Client: Which surface of the target does this nanobody cover?

Consultant: The target is a polyketide cyclase/dehydrase/lipid transport protein from Pseudonocardiaceae. The binder covers hydrophobic strand residues, a helix bearing both charged and nonpolar side chains, and neighbouring loops. All structures and binding effects here are computed, not measured.

Client: The target sequence is: MSARPAPVTATPSRIVDLVTHNTVEILAEPADIWPFLLDTDSWKQGAKPTWESGEPNAVGEVRVARAVIDGVEYALTVETVVLDPPHRKVVKLLTGSPEDPGWAAWQLVPLGRSTLVSYDVYSRHDIADAGMTTGDYRAANRLRFDAELAELTRLVEKPG

The starting binder is: EVQLLESGGGEVQPGGSLRLSCAASGFTFSLRAMSWYRQAPGKQREWVSTIESDGLTIYAESVKGRFTISRDNAKNTLYLQMSSLRAEDTAVYYCAASAWSGVFSSSVKYWGQGTLVTVKP

Predicted complex (target, then binder):
């Protein structure tokens, strides 16, 4: 039994490389920001991967977000591949094909009384069914990451 | 039997306000990102705003500060509060449900039929 449409009527694929670079300056030292990058479940919106395997907060840790929505299974797998506290964390994004993983990288650079926080994402997506132009797709994701960095800033800079 | 039924469109003067609603049924509303799109005559469909399942909101630059997206998961309803309306906001507005509210997801699974908003010149 095939769940796919017939090949004659298939929508042509539209592969987009999502490459984003988002930054924010936070009035805190890297060490005060770093715990939030280890515990993204407490503040990061959207898919919230939880521990699956490996030593927590170490290279090789795997976290997975899973959902079954109207009979369709979804998973987002994230593996920590670089961890250099309190400055750099890199994760591999295993969304879709394991042969073509994405990645996301955090970098915390001290600027004296503040820290420049960078979040860089690379991943590849077929957006044929998105109803968006390539430009809109990229802009929407960049804006999503800006909103997440704004929330991180609010939490770090908030008294109490 | 999936339905996305928009309402609240109509004619309004420049600077005016409208509130659009989208009643959803036949799928698990609370687990999906929900979006508004619009299409002006002779133009490509344009993304307006998205609200994720957990409440994160994002807006196209052209509407930021003027439009507010919201959702009521108990009522399976999506809203768009539009204010400071301009002639260029004239379009058919569509409700859309994504396949998942996951990272990088923008795939639209279901489209509504649209509601017309006309801002008089």
């Amino acid at each position: 039994m095939s769940a796919r449409p017939a090949p004659v009527t298939a929508t042509p694929s539209r592969i987009v490389d999502l490459v984003t670079h988002n930054t924010v300056e936070i009035l805190a030292e890297p060490a005060d920001i770093w715990p939030f990058l280890l515990d993204t479940d407490s503040w990061k919106q959207g898919a919230k991967p939880t521990w699956e395997s490996g030593e927590p907060n170490a290279v090789g840790e795997v976290r997975v977000a899973r959902a079954v929505i109207d009979g369709v299974e979804y998973a987002l797998t994230v593996e920590t591949v670089v961890l250099d506290p309190p400055h750099r964390k890199v994760v591999k994004l295993l969304t879709g094909s394991p042969e073509d993983p994405g990645w996301a990288a955090w970098q915390l650079v001290p600027l004296g009384r503040s820290t420049l926080v960078s979040y860089d994402v690379y991943s590849r997506h077929d957006i044929a069914d998105a109803g968006m132009t390539t430009g809109d797709y990229r802009a929407a994701n960049r804006l999503r990451f800006d909103a997440e960095l704004a929330e991180l800033t609010r939490l770090v800079e908030k008294p109490g | 039997e999936v339905q996305l039924l928009e309402s609240g469109g109509g004619e309004v003067q420049p600077g005016g306000s409208l509130r659009l609603s989208c009643a959803a049924s036949g799928f698990t509303f609370s687990l999906r990102a929900m979006s508004w799109y619009r299409q002006a005559p002779g133009k490509q469909r344009e993304w307006v705003s998205t609200i994720e399942s957990d409440g994160l909101t994002i807006y196209a630059e052209s509407v930021k500060g003027r439009f507010t997206i919201s959702r009521d998961n108990a009522k399976n309803t999506l809203y768009l509060q539009m204010s400071s309306l301009r002639a260029e906001d004239t379009a058919v507005y569509y409700c859309a449900a994504s396949a998942w509210s996951g990272v990088f997801s923008s795939s639209v699974k279901y489209w509504g039929q649209g509601t017309l908003v006309t801002v008089k010149p």

With each chain numbered sequentially, binder Glu52 forms a salt bridge with target Arg144, while binder Asp54 touches target Gln45 and hydrogen-bonds to the Gly46 backbone. Does Glu52His with Asp54Asn reduce affinity?

Consultant: Yes, predicted affinity falls sharply. No reliable pose emerges. Losing the salt bridge is a plausible cause, but this mutant doesn't separate the two mutations.

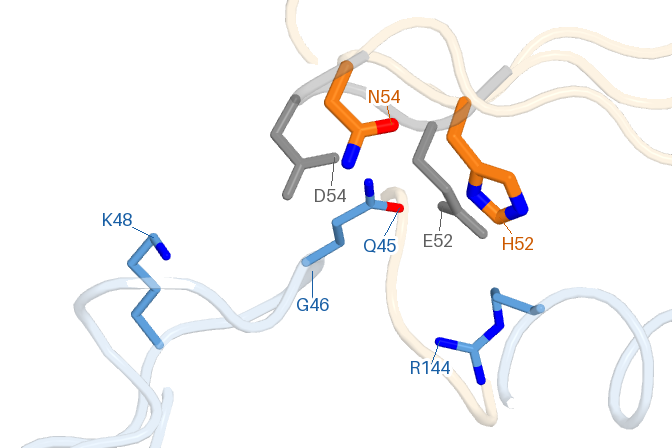
Glu52His and Asp54Asn near target Gln45, Gly46 and Arg144, with old side chains gray, new ones orange and target residues blue. The close-ups each come from a single predicted structure, whose polar contacts are dashed; the text goes by what most predictions agree on, which may be fewer bonds.

Client: In CDR3, the Ala99 backbone hydrogen-bonds to target Tyr74, and Val103 rests on target Leu76. Is Ala99Met with Val103Ile better, worse or a tie?

Consultant: A predicted tie. Met99 lies against target Tyr74, and Ile103 meets target Arg144 and Phe145. The larger side chains seem merely to trade contacts.

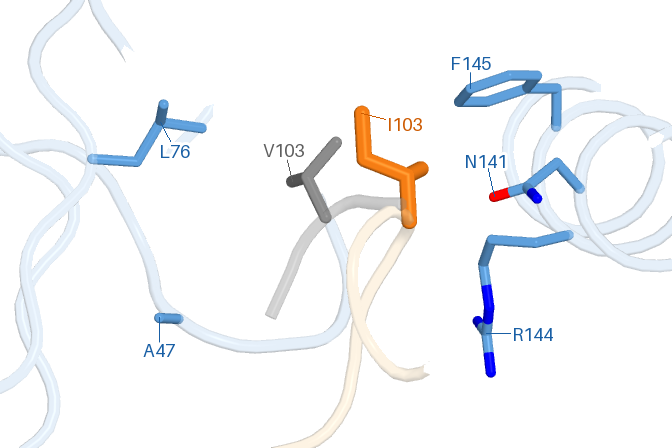
Val103Ile with target Leu76, Arg144 and Phe145.

Client: Leu31 touches target Ile69, and Ile58 sits on target Ala140 and Leu143. Would dropping Leu31Gln with Ile58Glu mean missing a better binder?

Consultant: No, drop it; predicted binding declines steeply, with no dependable pose. Both mutations put polar groups against nonpolar partners, which probably costs hydrophobic contact.

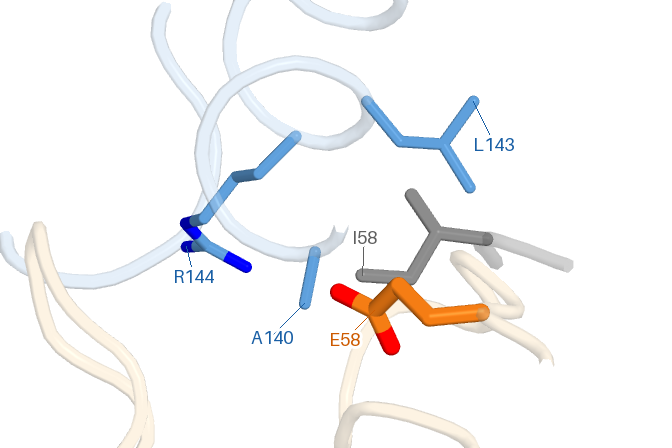
Ile58Glu with target Ala140, Leu143 and Arg144.

Client: Does Ile58Arg alone, at that same helix contact, give the target a stronger partner?

Consultant: No, a much weaker one is predicted, again without a settled pose. Arginine probably suits this nonpolar patch poorly, and target Arg144 may repel it.

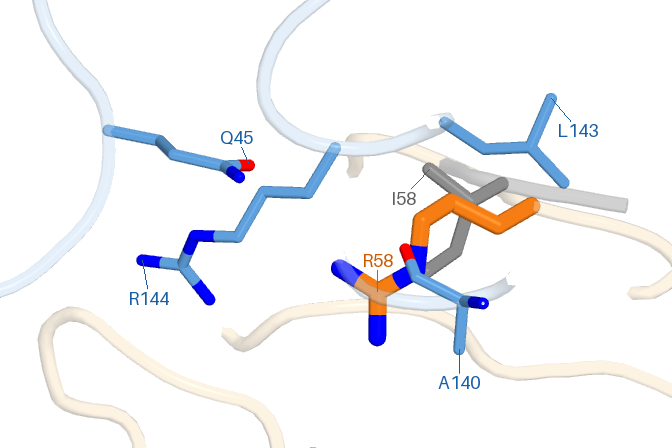
Ile58Arg with target Ala140, Leu143 and Arg144.

Client: Leu56 lies against target Arg144 and Ala147, while Ser101 grazes target Gly46 and Ala47. Good or bad for binding: Leu56Tyr with Ser101Arg?

Consultant: Very bad, by prediction. Tyr56 only skims the surface, and Arg101 touches target Ala47 but brings its positive charge near target Arg144. Binder Phe104 also loses target Leu18 and His125. Repulsion and poorer packing may both contribute.

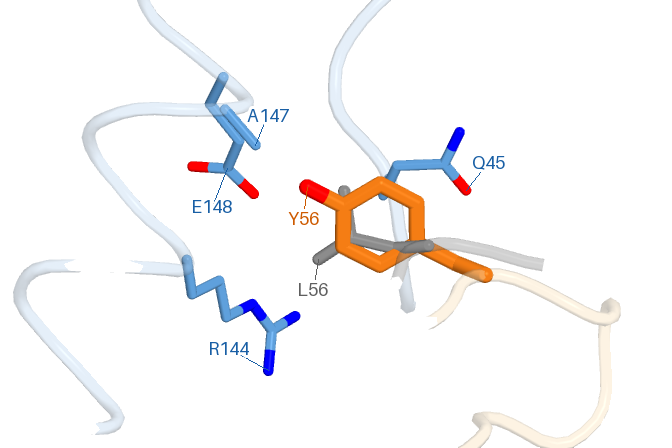
Leu56Tyr with target Gln45, Arg144 and Ala147.

Client: Trp100 nestles among target Ala67, Ile69, Tyr74 and Leu76. Does Trp100Tyr, paired with Leu56Tyr, reduce affinity?

Consultant: Yes, computed affinity drops greatly, and no trustworthy pose remains. A smaller ring may underfill that hydrophobic patch, though Leu56Tyr could also be responsible.

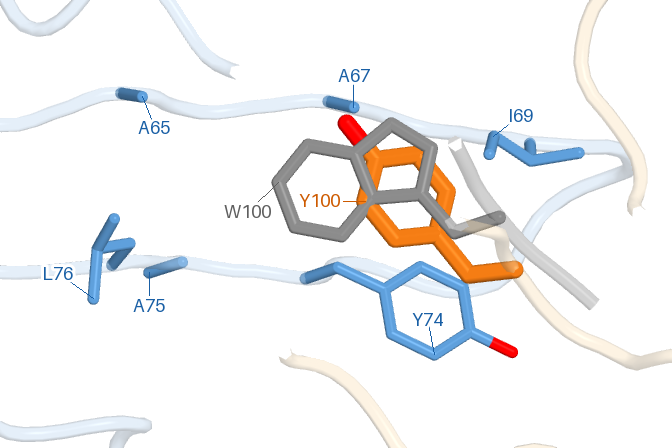
Trp100Tyr with target Ala67, Ile69, Tyr74 and Leu76.

Client: Phe104 contacts target Leu18, Leu93, Val121, His125 and Phe145. Tag Trp100Asn with Phe104Tyr as better, worse or tie.

Consultant: Worse, in the predictions. The binder shifts, Asn100 retains only target Tyr74, and Tyr104 exchanges its packing for a backbone hydrogen bond to target Tyr137. Both sites probably prefer hydrophobic rings.

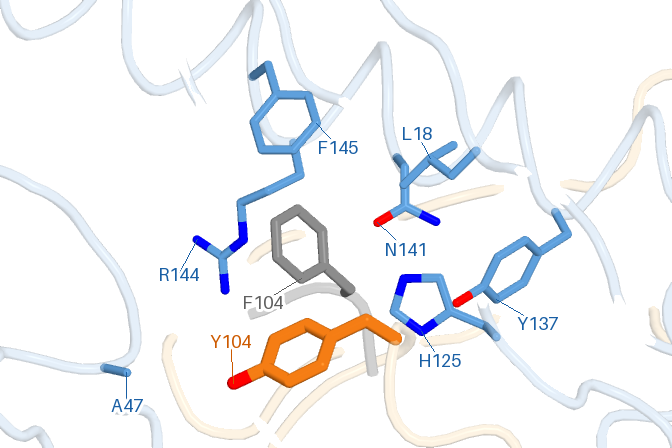
Phe104Tyr with target Leu18, His125, Tyr137 and Phe145.

Client: Ser107 brushes target Asp129 and Ala130, and Lys109 has no lasting contact. Would omitting Ser107Asn with Lys109Asn mean missing a better binder?

Consultant: Yes, keep it; it is predicted to bind better and replaces the start as the incumbent, our best so far. In a shifted pose, Asn107 rests against target Asp129, Asn109 grazes target Tyr74, and binder Ala99 loses its hydrogen bond. A closer loop fit may help, but neither mutation earns the credit alone.

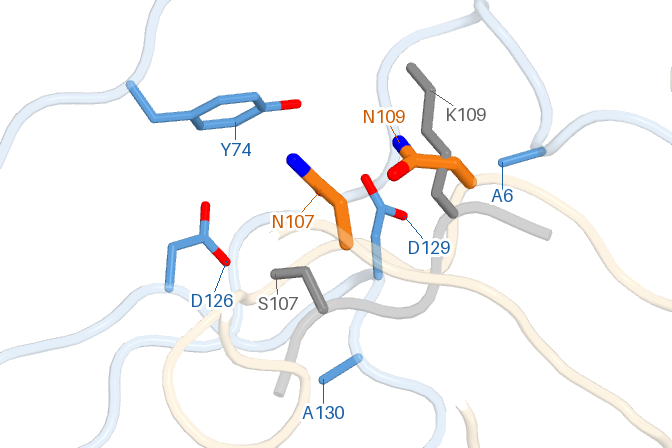
Ser107Asn and Lys109Asn with target Tyr74, Asp129 and Ala130.

Client: Val103 now only skims target Tyr137 and Asn141. Does Val103Gly make a stronger partner than the incumbent?

Consultant: No, an equivalent one is expected, so valine stays. Gly103 lightly touches target His125. Together with the isoleucine tie, this suggests the side chain contributes little.

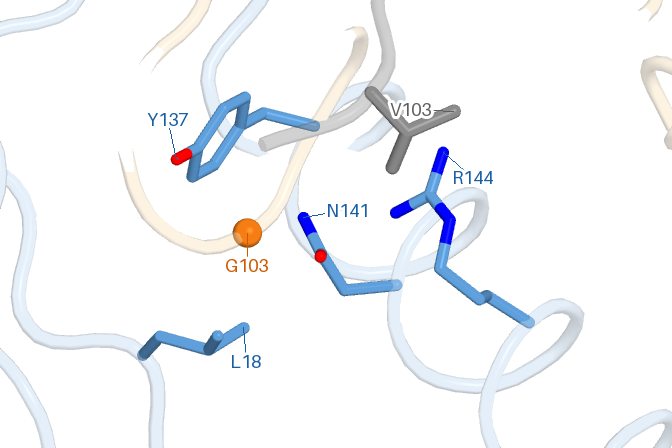
Val103Gly with target Tyr137 and Asn141, the old binder laid onto the new pose.

Client: Glu52 still pairs with target Arg144, and Ile58 touches target Ala140, Leu143 and Arg144. Good or bad: Glu52Asp with Ile58Leu?

Consultant: Bad, by a large predicted margin. Leu58 keeps target Ala140 and Leu143, but Asp52 loses the salt bridge. The pose moves, and binder Val108 loses its backbone hydrogen bond with target Asp129. Aspartate may be too short to reach despite its matching charge, although leucine could share the blame.

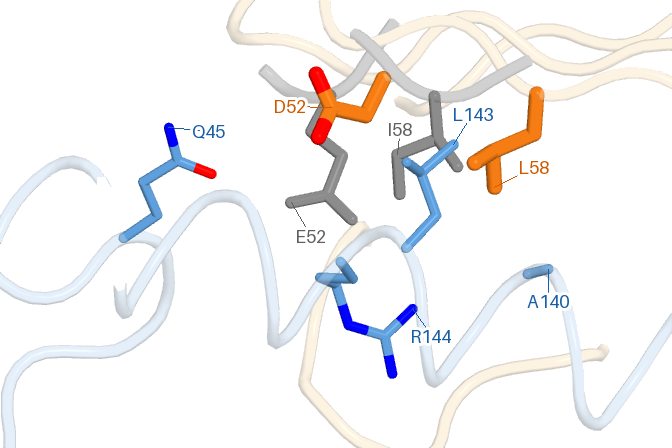
Glu52Asp and Ile58Leu with target Gln45, Ala140, Leu143 and Arg144.

Client: Leu56 leans on target Arg144, and Tyr110 brushes target Ala3. Does Leu56Tyr with Tyr110Trp reduce affinity?

Consultant: Yes, modelled affinity decreases sharply. Yet Tyr56 contacts target Leu143, Arg144 and Ala147 and gains a hydrogen bond, while Trp110 grazes target Asp70. Binder Ile58 loses target Leu143, but the contacts don't explain so large a decline.

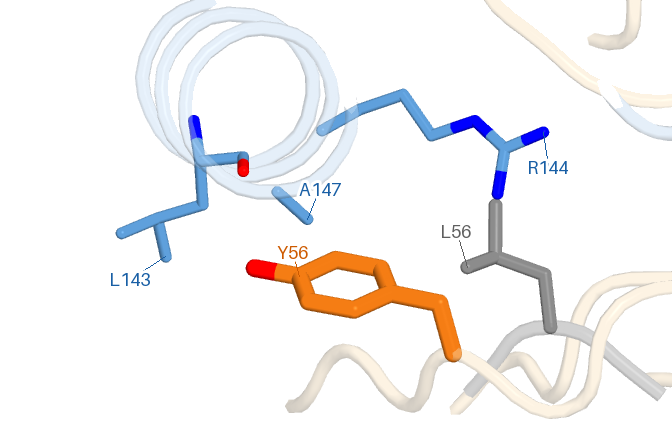
Leu56Tyr with target Leu143, Arg144 and Ala147.

Client: Arg32 touches target Ile69 and forms a salt bridge with target Asp70; binder Asp54 hydrogen-bonds to target Gly46. Better, worse or tie for Arg32Lys with Asp54Asn?

Consultant: Better, by prediction, so both join the incumbent. The binder repositions: Lys32 has no steady partner, and its neighbours Thr28 and Leu31 release target Asp70 and Ile69. Asn54 meets target Gln45, binder Trp100 gains target Arg66, and binder Glu61 makes a backbone hydrogen bond to target Asp136 despite their like charges. The new seating apparently outweighs the CDR1 losses. It also makes Glu52His the likelier culprit in the earlier Asp54Asn pairing.

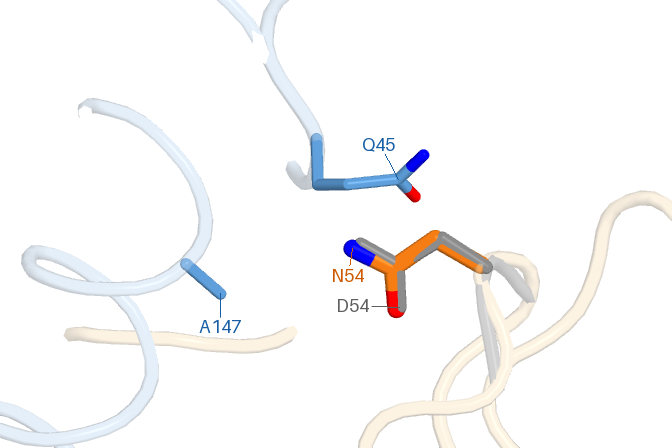
Asp54Asn with target Gln45 and Ala147, the old binder laid onto the new pose.

Client: Ser101 lightly touches target Gly46 and Arg144. Would dropping Ser101Pro mean missing a better binder?

Consultant: No, predicted binding is about the same, so serine stays. Pro101 sits against target Gly46, while binder Asn107 loses a contact with target Ile69. These changes may cancel.

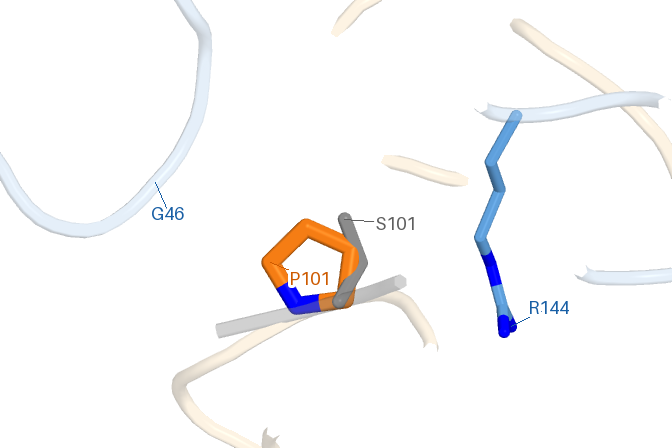
Ser101Pro with target Gly46 and Arg144.

Client: Ser106 just reaches target Ala130. Does Ser106Phe give the target a stronger partner than the incumbent?

Consultant: Yes, a stronger one is predicted, and it is carried forward. Phe106 fits against target Met132, Tyr137, Ala140 and Arg144, probably burying surface that serine leaves open. As the pose adjusts, binder Ser101 gains a backbone hydrogen bond with target Ala47, though binder Ile58 and Val103 give up some contacts.

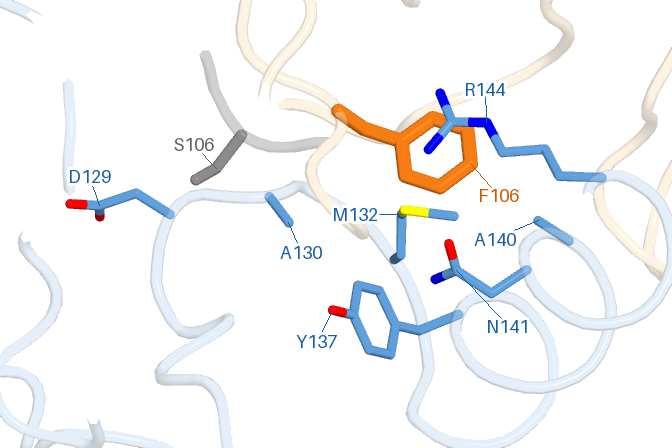
Ser106Phe with target Met132, Tyr137, Ala140 and Arg144.

Client: Tyr59 grazes target Asp136. Good or bad for binding: Tyr59His?

Consultant: Neither, by prediction, so tyrosine stays. His59 has no stable contact, and binder Arg45 loses its hydrogen bond to target Asp129. Position 59 seems peripheral.

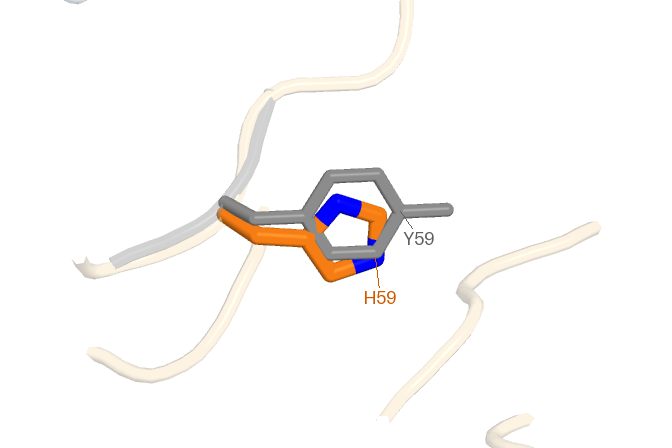
Tyr59His, with no target residue close enough to be drawn.

Client: Which design is best overall?

Consultant: The one carrying Arg32Lys, Asp54Asn, Ser106Phe, Ser107Asn and Lys109Asn. It is predicted to bind far better than the start, with a confidently modelled interface.

Its sequence is: EVQLLESGGGEVQPGGSLRLSCAASGFTFSLKAMSWYRQAPGKQREWVSTIESNGLTIYAESVKGRFTISRDNAKNTLYLQMSSLRAEDTAVYYCAASAWSGVFSFNVNYWGQGTLVTVKP

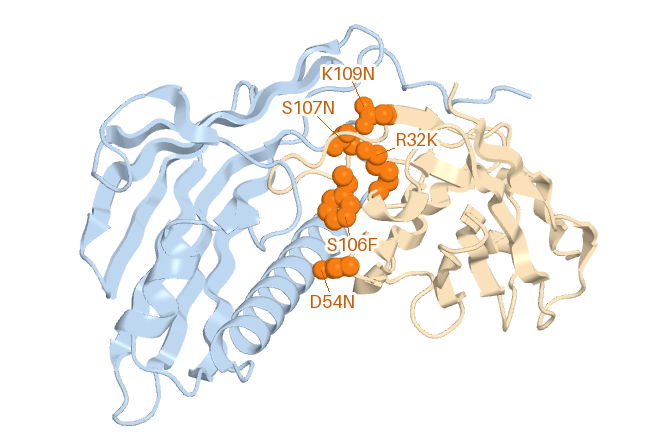
The final complex, with the target pale blue, the binder pale orange and side chains that differ from the start as orange spheres.

Client: What does this target want from a binder?

Consultant: The predictions favor large hydrophobic rings in CDR3: Trp100 against target Tyr74 and Leu76, Phe104 among target Leu18, Leu93 and Phe145, and Phe106 beside target Met132 and Tyr137. Of the retained mutations, only Ser106Phe shows its benefit in isolation.

Along the target helix, they favor Glu52 reaching target Arg144, with aliphatic Leu56 and Ile58 alongside. Neutral, polar asparagines suit binder positions 54, 107 and 109, though that evidence comes from paired mutations. Binder positions 59 and 103 look tolerant, and the CDR1 salt bridge seems dispensable.

They argue against charge at binder position 58 and, with less certainty because those mutations come in pairs, against shortening or neutralizing Glu52, tyrosine at 56, arginine at 101, and smaller or more polar replacements for Trp100 and Phe104.